# Study Guide: A Minibinder Against a DUF6455 Domain-Containing Protein

The target is a DUF6455 domain-containing protein from Paracoccaceae.

Target sequence: MTCHPPKPLGDATTHYWLVQDMARAAGVDLAAEVESGNLTTENWSNMVQRCRGCAWERDGGCSRWMAAQETDDPIDVPSLCENVETFAKLRMPAAE

Starting minibinder sequence: MDELFEEFRKKFKKFLRKLIELARENPDKNIEEIIDIAKIEALQMIELLERRLRRKGEDSEESIRKVDELKREFEEQIKELREKIEEIRKN

Predicted structure:
């Protein structure tokens, strides 16, 4: 009996940059959050691992959504993103 | 000698030593997962280093070249990490 392994996680380097691209779209600077103490490098690594398992990006959904963004203004992270809750916590304090 | 580059070089070496110990303590853990952890850490460290260089105003071509050299050093160290884990597990 051939036991197929679970679907492999997405490429680590590719998803590292997808997380960074989403952070920029949300107006979040992950490196700055680490230096401020709001994020640990372990938390950042966990974000990448969650993104590697993302069903939305399995057929390029996240990449297409990001390519369609043409504004420099921060935008809300779609609920399809595995990191939507983390980005919500990291968003810059209210700029009201 | 740039003390900032040596700081990151030392931190990455220390992190890789922890991954070697993780591999020793967890012989069933997939080696590719350990290597992927190392790759992500390298990318994070380079991003943090680049941010610090920009804040210090050190965005010269020399600084860019040194960052590229460090990237290559990290990649070579990850290859060595794989070899060390394979040796420990003796396929």
């Amino acid at each position: 009996m051939t036991c197929h392994p679970p679907k492999p996680l997405g490429d680590a380097t590719t998803h590292y940059w997808l997380v960074q691209d989403m952070a920029r779209a949300a107006g979040v600077d992950l490196a700055a959050e680490v230096e401020s103490g709001n994020l640990t490098t372990e938390n950042w690594s966990n974000m990448v691992q969650r993104c590697r398992g993302c069903a939305w990006e399995r057929d390029g959904g996240c990449s297409r959504w990001m390519a369609a963004q043409e504004t420099d203004d921060p935008i809300d992270v779609p609920s399809l993103c595995e990191n939507v809750e983390t980005f919500a916590k990291l968003r810059m304090p209210a700029a009201e | 000698m740039d003390e900032l580059f040596e700081e990151f070089r030392k931190k990455f070496k220390k992190f890789l030593r922890k991954l070697i110990e993780l591999a020793r303590e967890n012989p069933d853990k997939n080696i590719e997962e350990i290597i992927d952890i190392a790759k992500i850490e390298a990318l994070q460290m380079i991003e943090l280093l680049e941010r610090r260089l920009r804040r210090k105003g050190e965005d010269s071509e020399e600084s860019i070249r040194k960052v590229d050299e460090l990237k290559r050093e990290f990649e070579e160290q990850i290859k060595e990490l794989r070899e060390k884990i394979e040796e420990i597990r003796k396929n």

Every structure and outcome below is computed; no experiment has tested any of these effects.

## 1. Q to I at position 44

Binder residue 44 sits in helix 2, facing the target. What happens when its polar glutamine becomes a greasy isoleucine?

Prediction: the substitution is expected to enhance affinity, and I44 is carried forward in the running best. Q44 used its side chain to hydrogen-bond to the backbone of target T41 and also lay against target W44. I44 gives up that hydrogen bond but touches target Y16, T41, W44 and S45. Binder R51 loses its salt bridge with target E35 along the way. A likely reason for the gain is that a hydrophobic side chain suits a surface with two aromatic rings.

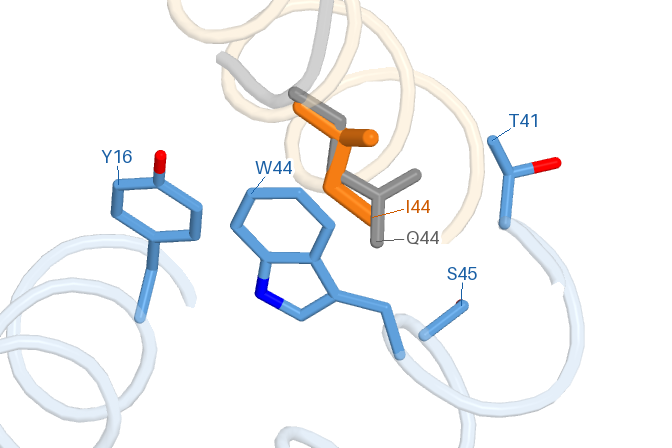
Close-up of Q to I at position 44, with the old side chain gray, the new one orange, and target Y16, T41, W44 and S45 blue. In every panel, a dashed line is a polar contact in that particular model; a bond that most other predictions lack is treated as absent in the text.

## 2. L to H at position 43 and R to I at position 51

Both residues are in helix 2. Can the binder trade a leucine for histidine and, at the same time, an arginine for isoleucine?

Prediction: together, the two are computed to be unfavorable, so the running best stays as it was. H43 gains a hydrogen bond to target T13, stays against target Y16, and keeps the hydrogen bond that the binder's backbone makes to Y16. I51 still covers target A31 and A32 but loses R51's salt bridge with target D29. That lost charge pairing may be the cost, though this variant cannot separate the two substitutions.

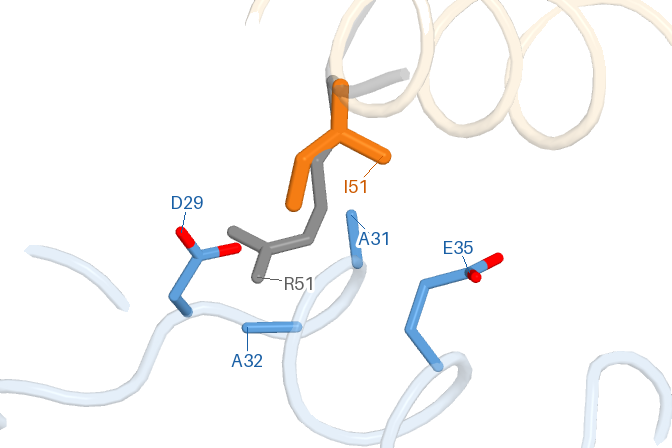
Close-up of R to I at position 51, near target D29, A31, A32 and E35.

## 3. R to F at position 52

Arginine 52, also in helix 2, is charged. Would a large aromatic ring serve as well?

Prediction: this one is expected to reduce affinity, and R52 stays. The arginine forms a salt bridge with target E35; the phenylalanine has only marginal contact with that residue. The probable reason is simple: an uncharged, nonpolar ring cannot pair with an acidic side chain.

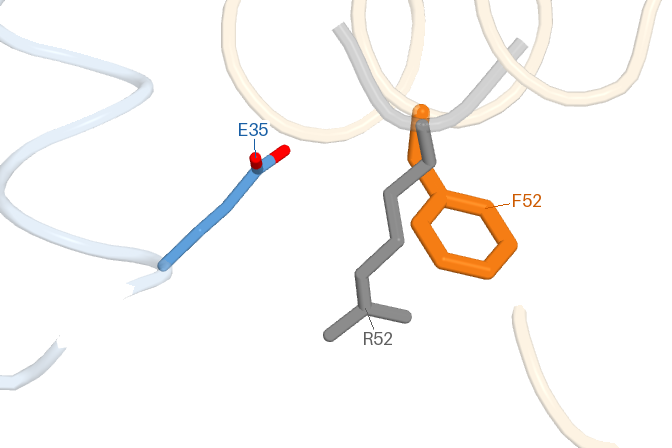
Close-up of R to F at position 52, near target E35.

## 4. E to N at position 47 and L to I at position 48

These neighbors in helix 2 change together. Does a smaller, neutral polar residue beside a reshaped hydrophobic one make a difference?

Prediction: no clear change in affinity is expected, and neither substitution is adopted. N47 keeps E47's contact with target W44 and adds a hydrogen bond to target Y16. I48 touches the same target residues as L48: A31, V34 and W44. Nearby, binder R51 regains a salt bridge with target E35. The extra polar contacts bring no visible gain, and the contacts do not explain why.

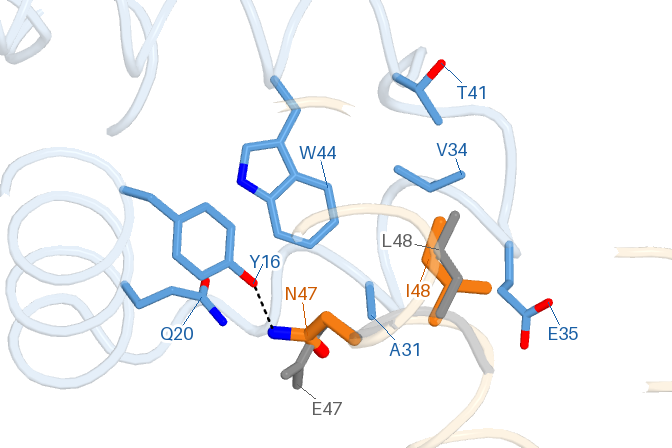
Close-up of E to N at position 47 and L to I at position 48, near target Y16, A31, V34 and W44.

## 5. D to W at position 36 and I to V at position 44

Position 36 lies near the start of helix 2, two turns before position 44. What if the aspartate there becomes a bulky tryptophan while I44 is trimmed to valine?

Prediction: the pair is computed to be strongly unfavorable, and the running best is unchanged. In that design, D36 forms a salt bridge with target R52 and touches target A12, while I44 reaches target Y16, T41, W44 and S45. The model does not settle on a reliable bound arrangement for the variant, so its new contacts cannot be read. Tryptophan cannot replace aspartate's negative charge opposite R52, which may contribute, but the blame cannot be divided.

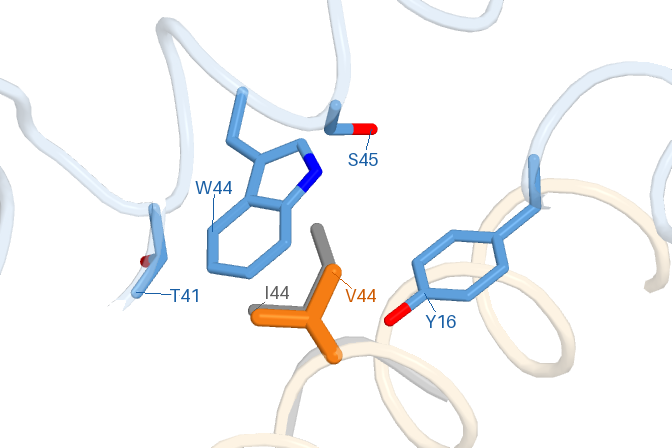
Close-up of I to V at position 44, laid onto the earlier design's pose, near target Y16, T41, W44 and S45.

## 6. L to V at position 43 and R to M at position 51

Here position 43 loses some bulk and position 51 loses its charge. How well does helix 2 tolerate both?

Prediction: a large loss of affinity is expected, and both substitutions are dropped. V43 still touches target Y16 but loses L43's contact with target T13 and the backbone hydrogen bond to Y16. M51 keeps target A31 while losing A32 and the salt bridge with target D29. A new contact between binder E41 and target T41 does not make up for this. Contacts shrink at both positions, so either could be responsible.

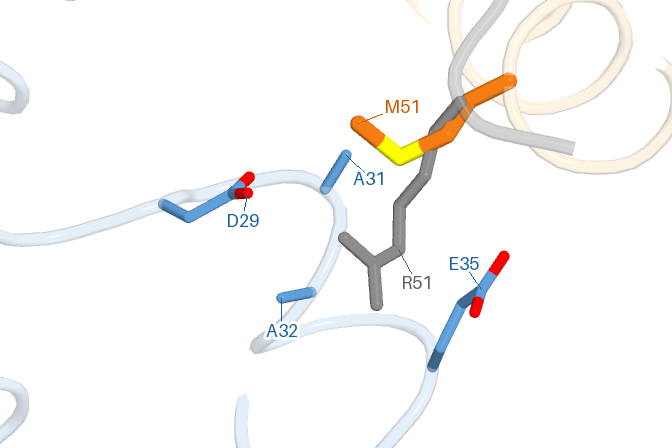
Close-up of R to M at position 51, near target D29, A31, A32 and E35.

## 7. I to V at position 44 and R to H at position 52

Valine returns at position 44, now with histidine at position 52. Is this milder pairing acceptable?

Prediction: it is computed to be unfavorable, and I44 and R52 remain. V44 still reaches target Y16, T41, W44 and S45. H52, by contrast, has no lasting contact with the target, so the salt bridge with target E35 is gone. Binder K18 gains a salt bridge with target E42, but binder D36 loses target A12 and L43 loses target T13. The missing partner for E35 is a plausible cause, not an isolated one.

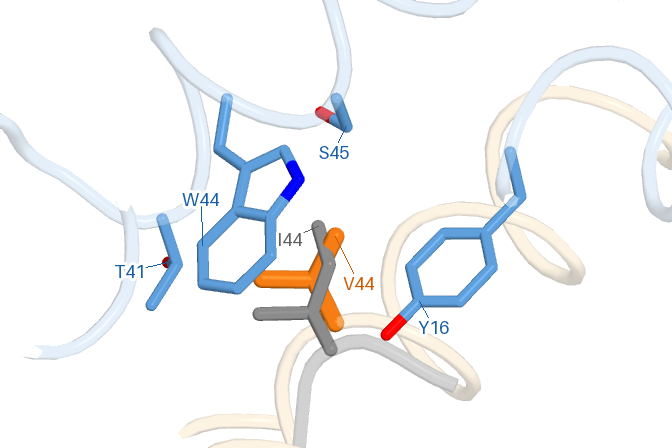
Close-up of I to V at position 44, near target Y16, T41, W44 and S45.

## 8. L to I at position 43 and I to V at position 44

Two adjacent hydrophobic residues are swapped for other hydrophobic residues. Does shape matter when the character stays the same?

Prediction: affinity is expected to fall sharply, and the running best holds. I43 touches target Y16 but no longer target T13, and the backbone hydrogen bond to Y16 disappears. V44 loses target S45. Binder K18 again pairs with target E42, without rescuing the variant. Isoleucine is as hydrophobic as leucine but branches differently, so shape at position 43 may matter; the pairing leaves that open.

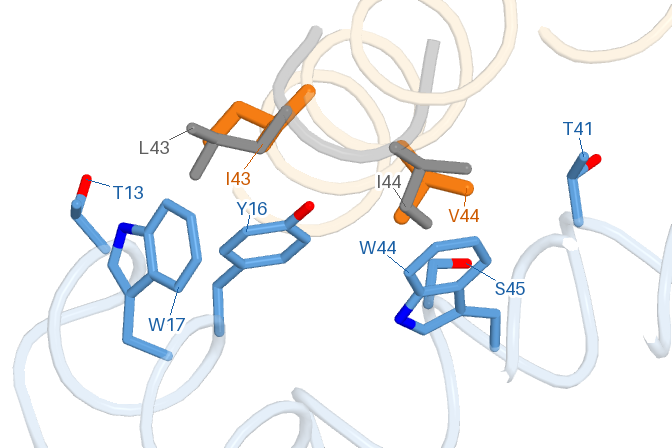
Close-up of L to I at position 43 and I to V at position 44, near target T13, Y16, T41, W44 and S45.

## 9. L to V at position 43 and R to Y at position 52

Can a tyrosine at position 52, with its polar hydroxyl, stand in for arginine while position 43 becomes valine?

Prediction: the combination is computed to be highly unfavorable and is not kept. V43 again loses target T13 and the backbone hydrogen bond to target Y16. Y52 finds no stable target contact, leaving target E35 without its salt bridge from this position. Both changes remove contacts, and this variant does not show which costs more.

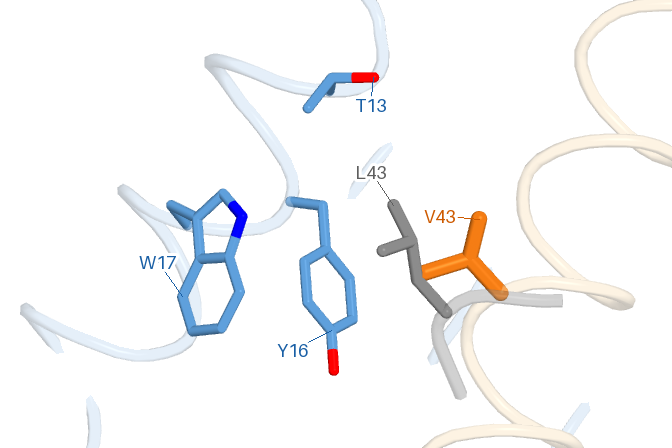
Close-up of L to V at position 43, near target T13 and Y16.

## 10. R to K at position 51

Lysine carries the same positive charge as arginine. Is charge all that position 51 needs?

Prediction: this substitution is expected to reduce affinity, so R51 stays. K51 preserves the salt bridge with target D29 and the contact with target A31, but loses target A32. By inference, charge alone is not enough here, and coverage of the alanine surface also counts.

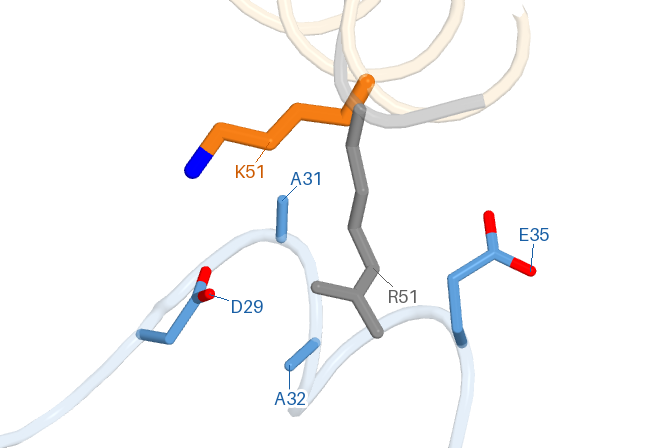
Close-up of R to K at position 51, near target D29, A31 and A32.

## 11. E to D at position 41

Glutamate 41 in helix 2 has only a fleeting contact with target T41. What does a shorter acidic side chain do?

Prediction: affinity is expected to stay about level, and E41 is retained. D41 forms a hydrogen bond to target S45, yet the design is not ranked clearly higher. One new polar contact at this spot seems to be worth little.

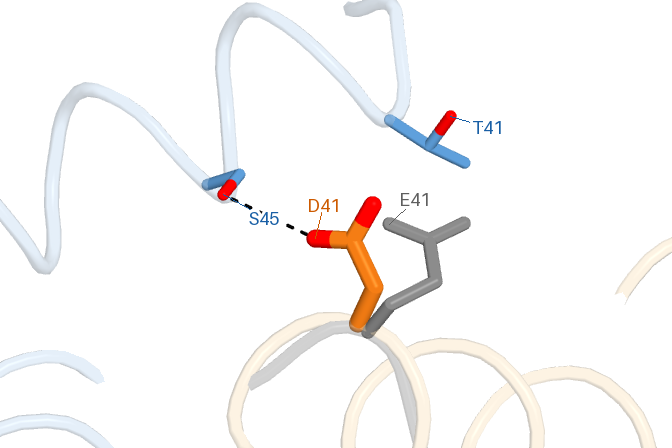
Close-up of E to D at position 41, near target T41 and S45.

## 12. E to T at position 47 and R to Y at position 51

A small polar residue replaces a charged one at position 47, and an aromatic ring replaces the arginine at position 51. Is the lost charge affordable?

Prediction: the pair is computed to be favorable, and both T47 and Y51 join the running best. T47 keeps contact with target W44 and gains a hydrogen bond to target Y16. Y51 gives up the salt bridge with target D29 but covers target A31, A32 and E35. Binder R52 now also lies against E35, beside its salt bridge. Tyrosine's broad ring may compensate for the missing charge, though the credit belongs to the pair.

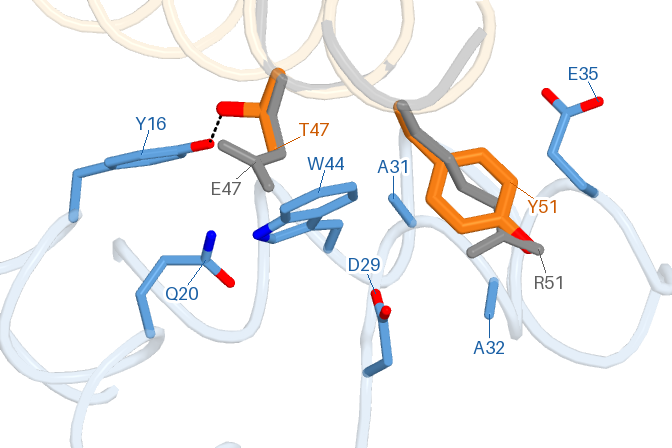
Close-up of E to T at position 47 and R to Y at position 51, near target Y16, D29, A31, A32, E35 and W44.

## 13. L to H at position 43 and K to G at position 56

Histidine is tried again at position 43, now on the updated design, with a glycine farther along helix 2. How does it fare?

Prediction: little or no change in affinity is expected, and the running best keeps L43 and K56. H43 retains contact with target T13 and Y16, keeps the backbone hydrogen bond to Y16, and adds a hydrogen bond to T13. Position 56 has no lasting target contact before or after. Histidine seems able to fill leucine's role because it preserves those contacts.

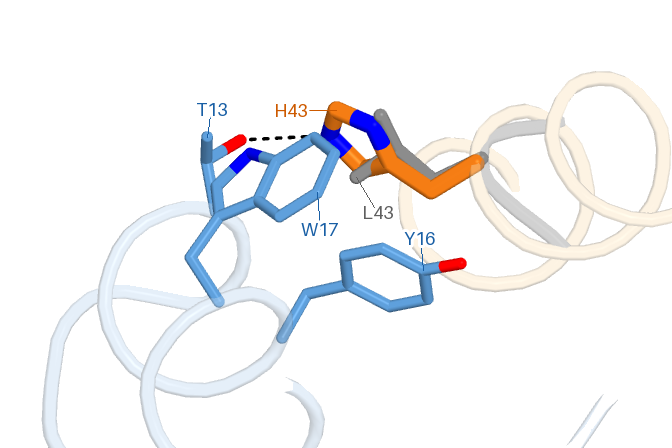
Close-up of L to H at position 43, near target T13 and Y16.

## 14. L to V at position 43

This time valine stands alone at position 43. What does it do without a companion?

Prediction: on its own, the substitution is expected to reduce affinity greatly, and L43 stays. V43 touches target Y16 but loses target T13 and the backbone hydrogen bond to Y16. Valine's smaller side chain probably cannot span both residues.

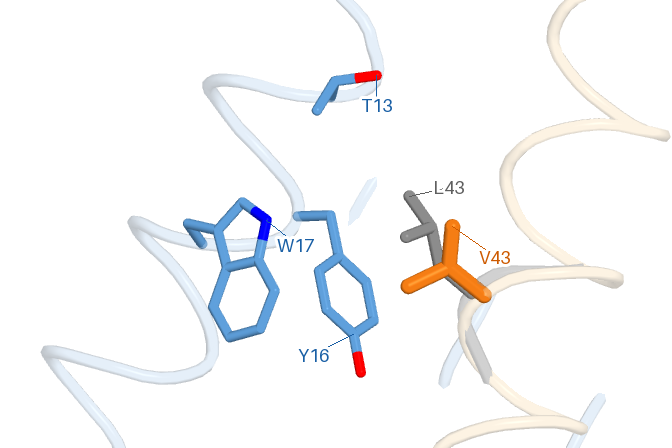
Close-up of L to V at position 43, near target T13 and Y16.

## 15. F to K at position 15 and L to H at position 43

Position 15 is in helix 1, with no stable target contact in the running best. Does a lysine there add something to histidine at position 43?

Prediction: the variant is computed to be roughly neutral, and neither substitution is carried forward. K15 gains a hydrogen bond to target T41, and H43 again holds target T13 and Y16. Binder I44, however, loses its contact with Y16. That loss may offset the new hydrogen bonds.

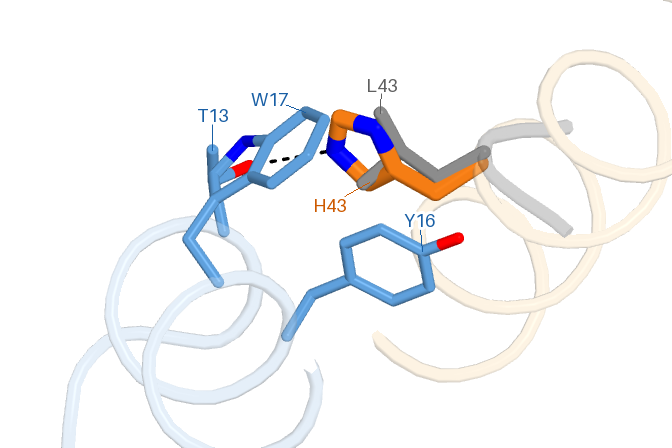
Close-up of L to H at position 43, near target T13 and Y16.

## 16. K to Y at position 29 and R to N at position 52

Position 29 lies in a loop; position 52 faces target E35. Can a neutral asparagine take over from arginine?

Prediction: affinity is expected to hold about steady, and the running best remains as it was. N52 replaces the salt bridge to E35 with a hydrogen bond. Position 29 has no lasting target contact with either residue. A polar side chain that still engages E35 may be sufficient here.

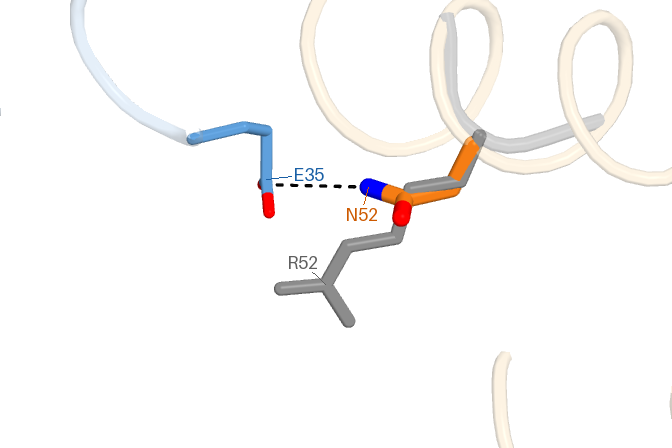
Close-up of R to N at position 52, near target E35.

## 17. I to W at position 44 and Y to L at position 51

Would a much larger ring at position 44 work alongside a leucine at position 51?

Prediction: the pair is computed to be unfavorable, and I44 and Y51 are kept. W44 of the binder touches target Y16, A31, V34 and W44 but loses target T41 and S45. L51 still reaches target A31, A32 and E35. Elsewhere, binder I40 loses S45 and T47 loses target W44, despite new salt bridges from binder R54 and R55. Tryptophan's bulk may disturb its neighbors, but the two substitutions are not separated.

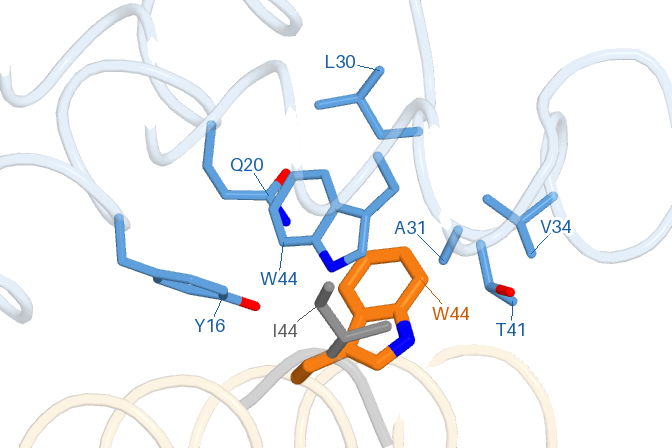
Close-up of I to W at position 44, near target Y16, A31, V34, T41 and W44.

## The best design overall

The best-ranked design carries Q to I at position 44, E to T at position 47 and R to Y at position 51. It is predicted to bind better than the starting design.

Final minibinder sequence: MDELFEEFRKKFKKFLRKLIELARENPDKNIEEIIDIAKIEALIMITLLEYRLRRKGEDSEESIRKVDELKREFEEQIKELREKIEEIRKN

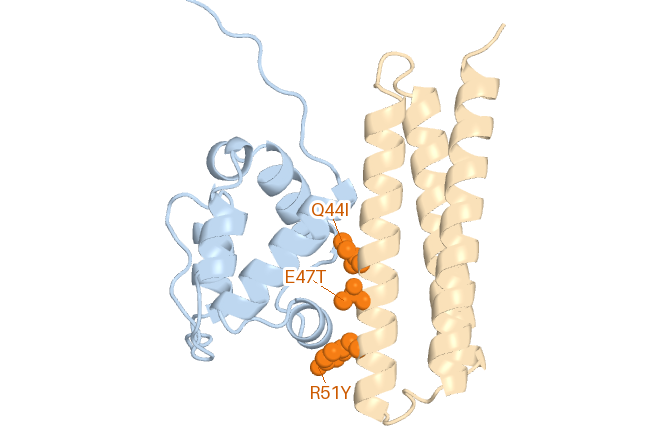
The whole final complex, with the target pale blue, the binder pale orange, and the side chains that differ from the start shown as orange spheres.

## What this target wants from a binder

The predictions favor one helix presenting a hydrophobic stripe edged with polar contacts. At position 44, isoleucine beats glutamine on its own merits, meeting target Y16, T41, W44 and S45. Valine and tryptophan appear only in losing combinations, so their separate costs are unknown. Position 43 needs a side chain that reaches both target T13 and Y16: leucine does, histidine looks tolerable in the later design, and valine is clearly costly. Isoleucine was tried only alongside another change.

Position 51 calls for good coverage of target A31 and A32. Tyrosine is favored, though it arrived together with threonine at position 47, where a small polar residue can touch target W44 and hydrogen-bond to Y16. Lysine at 51 is worse than arginine despite its charge. Position 52 should offer target E35 a polar partner: arginine serves, asparagine may, and phenylalanine does not.

Leucine at 48 covers target A31, V34 and W44, and isoleucine may do likewise. Isoleucine at 40, resting on target A12, S45 and V48, was never varied. Aspartate at 36 pairs with target R52, and replacing it with tryptophan is risky, though that was tested only in combination. Above all, the predictions advise against giving up the contacts at position 43, or E35's polar partner, in exchange for scattered new contacts elsewhere.